# A nanobody against Trypanosoma p22

The target, a putative p22 protein from Trypanosoma: MRRVVASRKAICEYRLYSQVSPQGYPVTAVTPQQIRRVPFYRHRKLYDLTTRELSEEAIRDFLPPKPAVPAGWSMEHKIGSCRFDLTKTMGADDSAREDLHVVALMEPKKYEQTYRMDNGERNGEEYLVFNLFIKKHQHSGGVEFGLTSIDMELVMDSLVVHSTDREMDYSIGALGPGKTTSVGTSFGQKLNIECRRCRDYRYRGPMLNELDDDLTDEILDYLDERGVNNGFAEYMMAQAHFLEQEEYLNWLRLLKQFAT

The starting nanobody: EVQLVESGGGVVQPGGSLRLSCAASGFRFRSYSMYWYRQAAGIERELIASIRPDGRTSYVDSVKGRFTISRDNSENTMYLQMNSLRAEDTGLYYCTAPKAGIRPNPGGEKDYWGQGTLVTVSS

Structure prediction before any mutation:
Amino acid sequence: MRRVVASRKAICEYRLYSQVSPQGYPVTAVTPQQIRRVPFYRHRKLYDLTTRELSEEAIRDFLPPKPAVPAGWSMEHKIGSCRFDLTKTMGADDSAREDLHVVALMEPKKYEQTYRMDNGERNGEEYLVFNLFIKKHQHSGGVEFGLTSIDMELVMDSLVVHSTDREMDYSIGALGPGKTTSVGTSFGQKLNIECRRCRDYRYRGPMLNELDDDLTDEILDYLDERGVNNGFAEYMMAQAHFLEQEEYLNWLRLLKQFAT
Amino acid sequence: EVQLVESGGGVVQPGGSLRLSCAASGFRFRSYSMYWYRQAAGIERELIASIRPDGRTSYVDSVKGRFTISRDNSENTMYLQMNSLRAEDTGLYYCTAPKAGIRPNPGGEKDYWGQGTLVTVSS
């Protein structure tokens, strides 16, 4: 299994001294000693291995297919990021408007619990955790659902009610390196850390499996009415797999460039 | 309150057929995976068939081709059509539905079970 491992790094500038030599070496006229005097010799084996991996991925029969984004949703992903977002606006007019925002990290996890363990089929199944934020137009704050996609099913993990828009914005910002984080800056990293700390200490609602079944069923119906159902959970997993493959290819290309 | 009530069990000769029903109430039946288990005397319950909300089915090898699980979401009922019955199919048949859509506590899974319906295959 291939994984997206790292954020991109800035490329070091070597240019001033070596760039006044505009030529590569002539292949037929170069002796071994002349080759040794090139200041930035590529790592031939690393370059060759990354080139081979890229070629093998291009012809692999079982690449994750690109899923269609569900009707009404927009999907956003920035190359080099582990995050993807979906957004949808619903409502016939401004007074009924709801803004839906899904945040996910693309790496699925192994299932640690099973809903049906009699035959072991669900042990070790992949699952994807994601968050759904819903704001209603004329309300302060909103709701945050913790959701899981597993085995083509939607599972509701948590429901947090936020009383202010600031609490909502902080919770969205805590979920990754998004708009509150820049790579390598201490200020952006400090802000993201504070968002996570605020989120970590917030009351995250009751244990849902202890609630009345009629209440939890009504909440699940509310999600279903907005297209957040088993089909959506299946899409989220497929989107995560596709994006992880795309990021793996990008990571290989960056590593190949580094080896030059 | 969740209830699962099995019916349709009885005595049948080898090679015969029975249709079991599981009437469900008190939950969002259409969203649940549903399962049939059977228990022969002195043996642990065994899973024999399952059906997901989207209609996908699974069977244990000993019943493939002979049993058909189905569901009718408008009637909140799951069925098990059992054909070509054998003496080894004798047992108490249960329907079950694990709590769907909600993360279970570790070790605290909610499985809803019926009381079972007896199937006896004898000559």
């Amino acid at each position: 299994m291939r994984r997206v491992v790292a954020s991109r790094k800035a490329i070091c500038e070597y240019r001033l001294y070596s760039q006044v030599s505009p030529q590569g070496y002539p292949v037929t006229a170069v002796t071994p000693q002349q080759i040794r005097r090139v200041p930035f010799y590529r790592h031939r084996k690393l370059y060759d291995l990354t080139t081979r991996e890229l070629s093998e991925e291009a012809i692999r029969d079982f690449l994750p297919p690109k899923p269609a984004v569900p009707a009404g949703w927009s999907m956003e992903h920035k190359i080099g990021s582990c995050r993807f977002d979906l957004t949808k606006t619903m409502g016939a007019d401004d007074s009924a408007r709801e803004d839906l925002h899904v945040v996910a990290l693309m790496e699925p996890k192994k299932y640690e619990q099973t809903y049906r363990m009699d035959n072991g089929e669900r042990n070790g199944e992949e699952y994807l955790v994601f968050n759904l934020f819903i704001k209603k137009h004329q309300h302060s704050g909103g709701v945050e659902f913790g959701l899981t996609s597993i085995d083509m099913e939607l599972v509701m993990d948590s429901l947090v009610v936020h009383s202010t828009d600031r609490e909502m914005d902080y919770s969205i910002g805590a979920l990754g390196p998004g708009k509150t984080t820049s790579v390598g800056t201490s200020f952006g990293q400090k802000l993201n850390i504070e968002c996570r700390r605020c989120r970590d200490y917030r009351y995250r609602g009751p244990m849902l499996n202890e609630l009345d079944d009629d209440l939890t069923d009504e909440i699940l119906d509310y999600l279903d009415e907005r297209g957040v159902n088993n089909g959506f959970a299946e899409y989220m997993m497929a989107q995560a797999h596709f994006l992880e493959q795309e990021e793996y290819l990008n990571w290989l290309r960056l590593l190949k460039q580094f080896a030059t | 309150e969740v209830q699962l009530v099995e019916s349709g069990g009885g005595v049948v000769q080898p090679g015969g057929s029975l249709r079991l029903s599981c009437a469900a109430s008190g939950f969002r039946f259409r969203s649940y995976s549903m399962y049939w288990y059977r228990q022969a005397a002195g043996i642990e319950r065994e899973l024999i068939a399952s059906i997901r909300p989207d209609g996908r089915t699974s069977y244990v090898d000993s019943v493939k081709g002979r049993f058909t699980i189905s569901r009718d979401n408008s009637e909140n009922t799951m069925y098990l059509q059992m054909n070509s019955l054998r003496a080894e199919d004798t047992g108490l048949y249960y329907c079950t539905a694990p709590k769907a859509g909600i993360r279970p506590n570790p070790g605290g899974e909610k499985d809803y079970w019926g009381q079972g319906t007896l199937v006896t295959v004898s000559s």

The site combines a target strand, Glu153 to Asp157, with a helical region bearing acidic Asp213, Asp214 and Asp217 and hydrophobic Leu208 and Leu220. A target loop, Tyr115 to Arg122, also contributes. The nanobody engages the site mainly through CDR3, its third binding loop.

Every swap is in the nanobody, and numbering runs sequentially along each chain rather than by an antibody scheme. All structures are computed predictions, and each effect is judged from the modelled interface rather than measured.

## CDR3 across the site

The first mutant changes glutamate 109 to glutamine and lysine 110 to phenylalanine, and predicted binding is stronger. Glu109 rested against target Met117, which both new side chains only graze. Lys110's salt bridge to target Asp213 and hydrogen bond to the target Asn209 backbone disappear.

The nanobody also shifts: its Arg28 trades target Asp221 for Asp214 and Asp217, its Ser31 gains a hydrogen bond to target Asp217, and its Ser33 loses one to target Glu153. The benefit may come from this repositioning, and neither swap can be credited alone. This mutant becomes the working design.

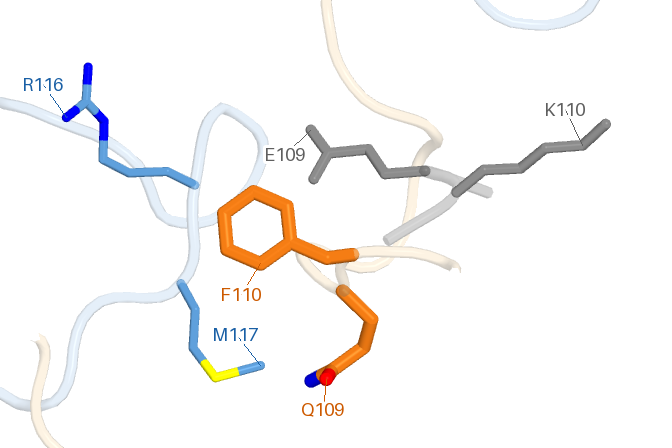
Lysine 110 to phenylalanine and glutamate 109 to glutamine near target Arg116 and Met117 (blue), with old side chains (gray) overlaid on the new pose and its side chains (orange). Each close-up shows one of several predicted models, with close polar atoms joined by dashes; some don't hold up in repeat predictions, and the text doesn't count them.

Swapping proline 98 to arginine has a large positive predicted effect. Pro98 has no stable contact in the working design, and Arg98 only brushes target Asn119, so the contacts do not explain the gain. Removing proline's backbone constraint may help CDR3 settle. The swap is kept.

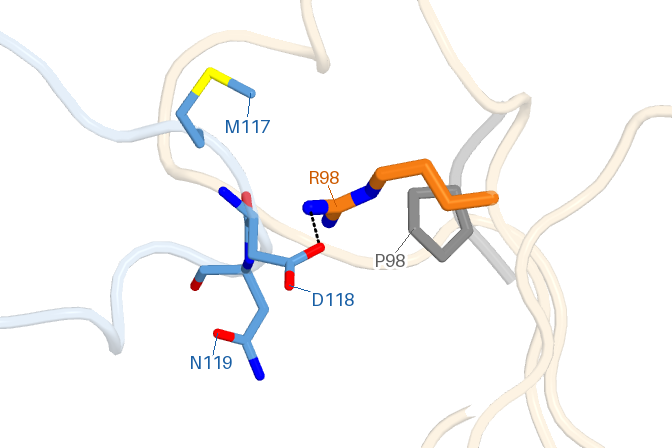
Proline 98 to arginine beside target Met117, Asp118 and Asn119.

Changing isoleucine 102 to threonine is predicted to weaken binding. Ile102 nestles among target Met156, Leu208, Asn209, Thr216 and Leu220, whereas threonine reaches only Leu208 and Asn209. The smaller, more polar side chain probably leaves this largely hydrophobic pocket underfilled. Isoleucine stays.

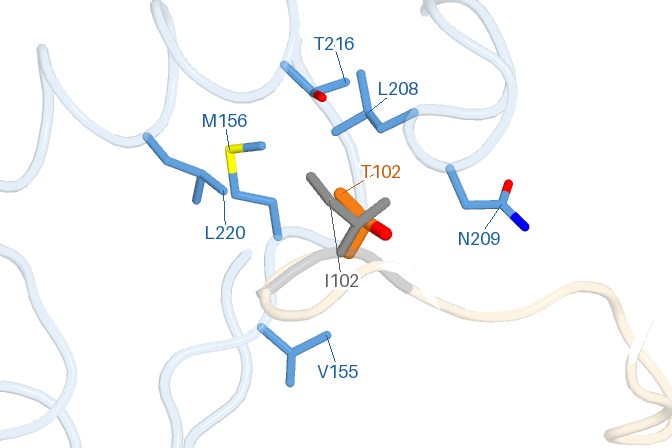
Isoleucine 102 to threonine among target Met156, Leu208, Asn209, Thr216 and Leu220.

Glycine 108 to serine leaves predicted binding about the same. A glancing contact with target Asn119 goes, as does the hydrogen bond from nanobody Asn105 to target Asn209, suggesting that neither matters much here. The working design keeps glycine.

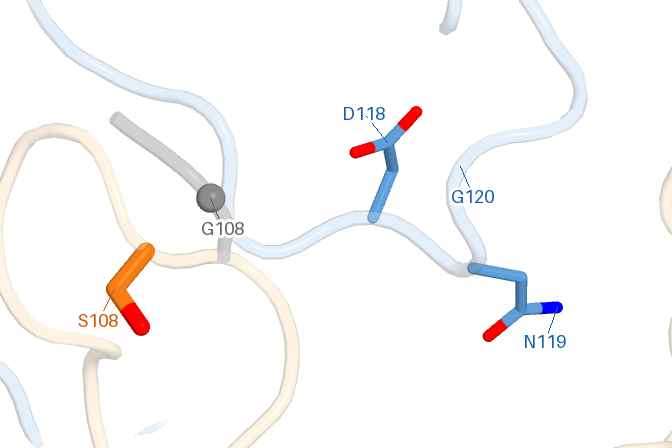
Glycine 108 to serine near target Asp118, Asn119 and Gly120.

## The acidic helix

The next mutant pairs arginine 28 to lysine, in CDR1, with lysine 99 to arginine, in CDR3, and comes out ahead in the prediction. Lys28 preserves the salt bridges to target Asp214 and Asp217, though a backbone hydrogen bond to Asp213 is lost. Arg99 retains lysine's salt bridges to target Asp213 and Asp217 and its hydrogen bond to Thr216. It also lies against target Asp213 and bonds to that residue's backbone.

Arginine's broad guanidinium group can serve several acceptors at once, which may explain the gain, although the swaps are not tested separately. Both are carried forward.

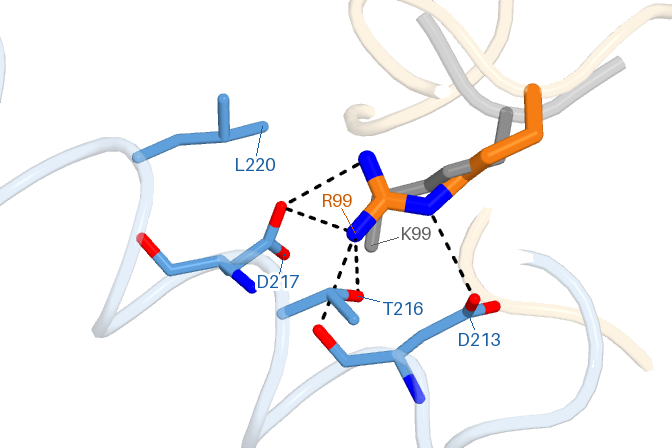
Lysine 99 to arginine facing target Asp213, Thr216, Asp217 and Leu220.

## The strand and neighboring loops

Combining arginine 52 to lysine with arginine 103 to tryptophan gives a far poorer predicted binder. In CDR2, Arg52 donated hydrogen bonds to the backbone of target Asp151 and Met152; lysine instead forms a salt bridge with target Glu153. In CDR3, Trp103 keeps the backbone pairing with target Met156 and touches target Tyr111, Ile150, Val155 and Val183, but cannot replace the salt bridge to Asp157. The pose shifts, and the added packing apparently fails to repay the lost polar bonds. Neither swap is kept.

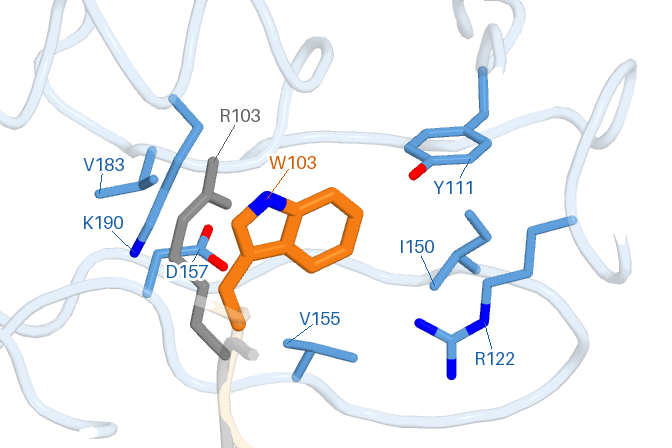
Arginine 103 to tryptophan among target Tyr111, Ile150, Val155, Asp157 and Val183.

When arginine 103 to tryptophan comes with phenylalanine 110 to tyrosine, the predicted effect is negative. Again the pose moves and the salt bridge to target Asp157 is lost. Phe110, which by now rests against target Asn119, gives way to a tyrosine that scarcely reaches it. Both tryptophan mutants are consistent with a preference for positive charge at 103, though neither isolates it. The working design is unchanged.

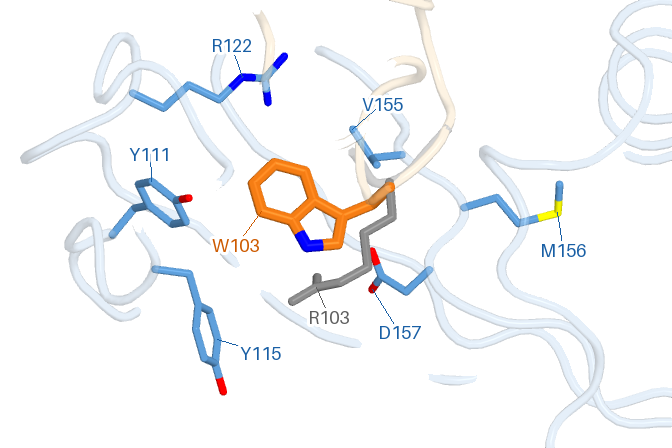
Arginine 103 to tryptophan near target Tyr115, Val155, Met156 and Asp157.

With arginine 98 to leucine and glycine 107 to proline, predicted binding is weaker. Arg98 sat near the like charge of target Arg122, while Leu98 and both residues at 107 lack a lasting contact. Nanobody Asn105 loses its bond to target Asn209, but that loss was tolerated earlier. The contacts therefore explain little, and altered loop shape is one possibility. Both swaps are dropped.

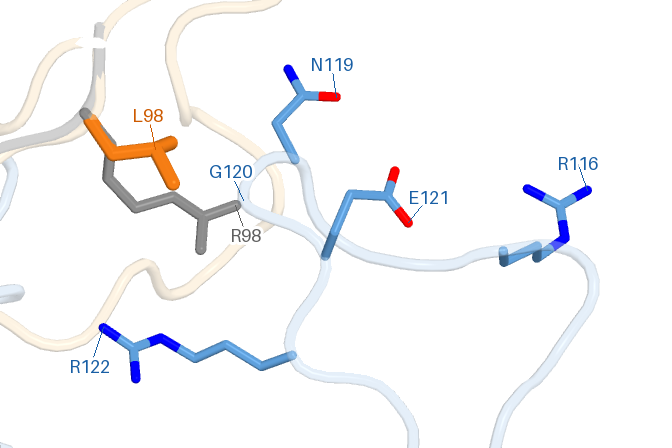
Arginine 98 to leucine beside target Arg116, Asn119, Glu121 and Arg122.

Glycine 101 to leucine comes out behind in the prediction. Leucine keeps the backbone pairing with target Met156 and adds packing against Glu153 and Leu220, but loses glycine's backbone hydrogen bond to Glu153. Nanobody Arg52 gains a salt bridge to target Asp151 yet loses its bond to Met152, and nanobody Asp54 releases target Asn230. The extra bulk seems to displace neighboring contacts, and glycine is retained.

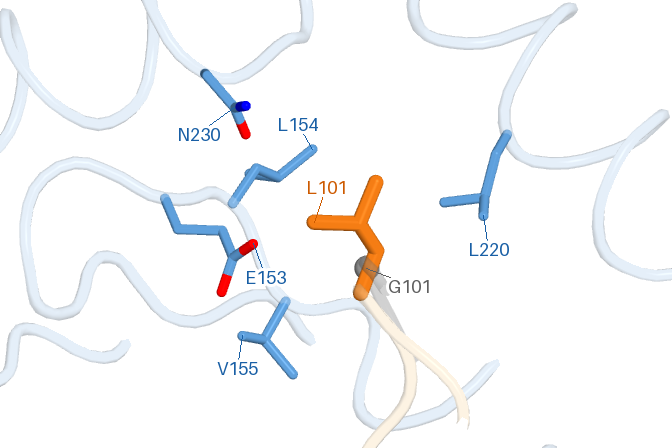
Glycine 101 to leucine among target Glu153, Val155, Leu220 and Asn230.

## CDR2 and CDR3 around the helical region

Arginine 52 to histidine together with arginine 99 to tyrosine has a strongly negative predicted effect. No reliable pose emerges, so the new contacts cannot be described. The arginines held the target backbone at Asp151 and Met152 and the acidic helix, respectively, and mostly neutral rings are probably poor substitutes. The pair is discarded.

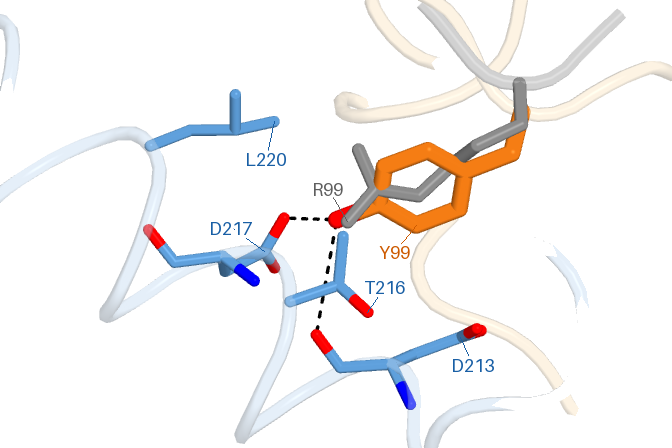
Arginine 99 to tyrosine with target Asp213, Thr216, Asp217 and Leu220.

Swapping glycine 108 to valine makes little difference to the prediction. A light touch on target Arg116 becomes one on Asp118, and nanobody Asn105 gains packing against target Met207. As with serine, the position appears peripheral and tolerant. Glycine remains.

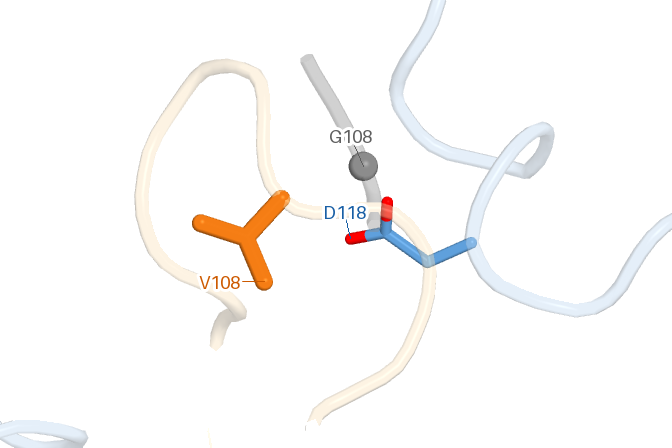
Glycine 108 to valine near target Asp118, with the old nanobody overlaid on the new pose.

Isoleucine 102 to tryptophan is predicted to weaken binding greatly. Of the target pocket, tryptophan contacts only Leu208, and nanobody Arg99 loses its hydrogen bonds to target Thr216 and the Asp213 backbone. Read alongside threonine, this suggests that the pocket selects for size and shape as well as hydrophobicity. Ile102 is kept.

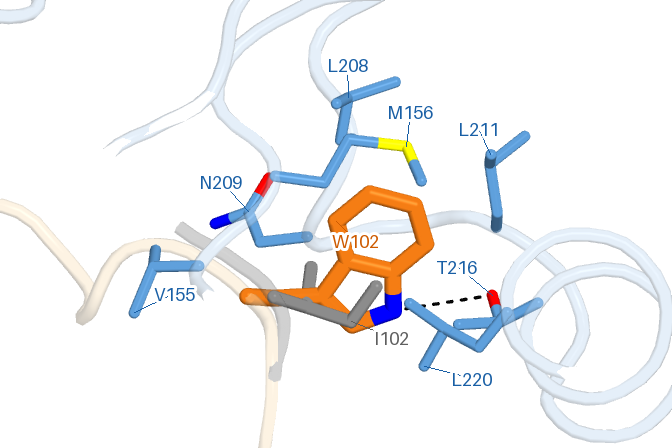
Isoleucine 102 to tryptophan among target Met156, Leu208, Thr216 and Leu220.

The predicted effect of asparagine 105 to histidine is roughly neutral. Histidine preserves the hydrogen bond to target Asn209 and adds packing against it, without evident benefit. The swap is not adopted.

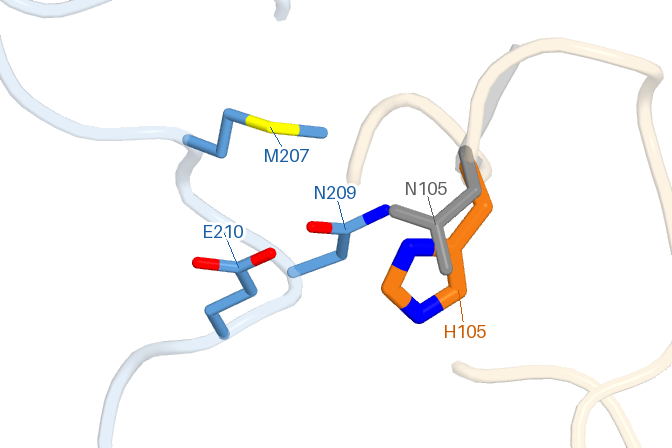
Asparagine 105 to histidine beside target Met207, Asn209 and Glu210.

## The contacts of CDR2 and CDR1

Changing arginine 52 to isoleucine and arginine 56 to serine makes predicted binding much weaker. Isoleucine's side chain cannot hydrogen-bond to the target backbone and merely skims target Asn230. Serine loses Arg56's packing against target Met152, and nanobody Asp54 no longer bonds to target Asn230. The shorter side chains appear to undo much of CDR2's hold, and both arginines stay.

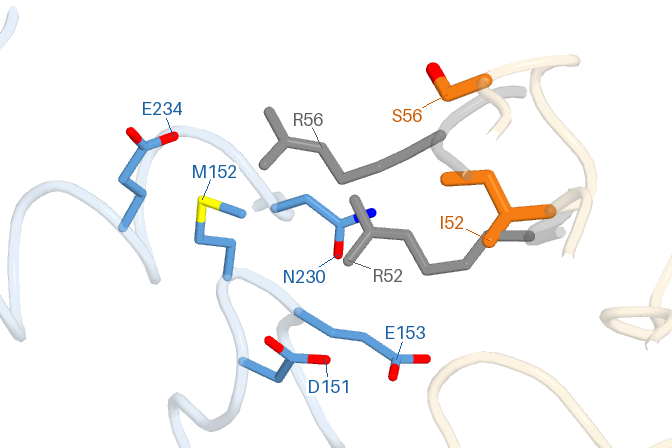
Arginine 52 to isoleucine and arginine 56 to serine near target Asp151, Met152, Glu153 and Asn230.

A mutant with tyrosine 32 to glutamine and alanine 100 to asparagine comes out far behind in the prediction. Tyr32, in CDR1, lay against target Asp213 and hydrogen-bonded to it, while Ala100, in CDR3, just reached target Glu153 and Leu220. The mutant cannot be placed with confidence, so lost ring packing and crowding at 100 remain conjectures. Neither swap is retained.

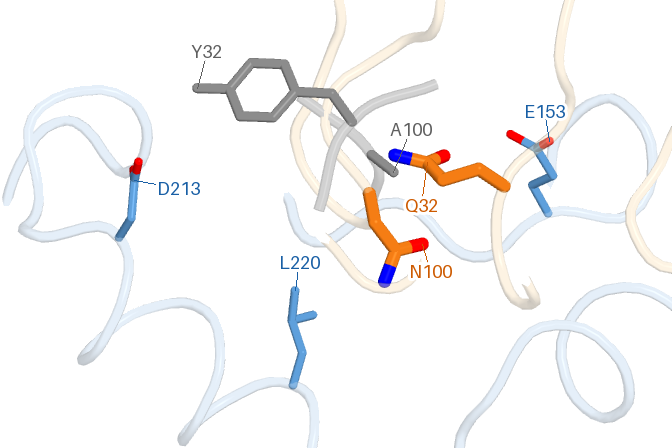
Alanine 100 to asparagine and tyrosine 32 to glutamine with target Glu153, Asp213 and Leu220.

## The whole interface

The best design carries Lys28, Arg98, Arg99, Gln109 and Phe110. It is a far better predicted binder than the start, with a confidently modelled interface.

Its sequence: EVQLVESGGGVVQPGGSLRLSCAASGFKFRSYSMYWYRQAAGIERELIASIRPDGRTSYVDSVKGRFTISRDNSENTMYLQMNSLRAEDTGLYYCTARRAGIRPNPGGQFDYWGQGTLVTVSS

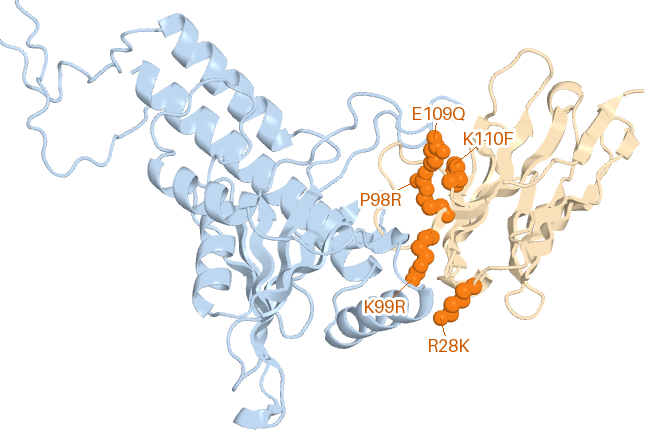
The final complex, with the target pale blue, the nanobody pale orange and side chains that differ from the start as orange spheres.

The predictions favor a binder that surrounds a snug hydrophobic contact with positive charges. Nanobody Ile102 fills the pocket, flanked by Gly101 and Arg103, whose backbones pair with target Met156. Lys28 and Arg99 meet the target's acidic helix, and Arg103 meets target Asp157. Paired swaps also support keeping nanobody Arg52 for hydrogen bonds to the target backbone, and Arg56 and Tyr32 for packing. Arginine is strongly favored over proline at 98, for unclear reasons, while positions 105 and 108 tolerate the swaps tried.

The predictions disfavor bulk at 101, either a small polar residue or a large aromatic one at 102, and combinations that surrender arginine's polar bonds, even in exchange for more hydrophobic contact.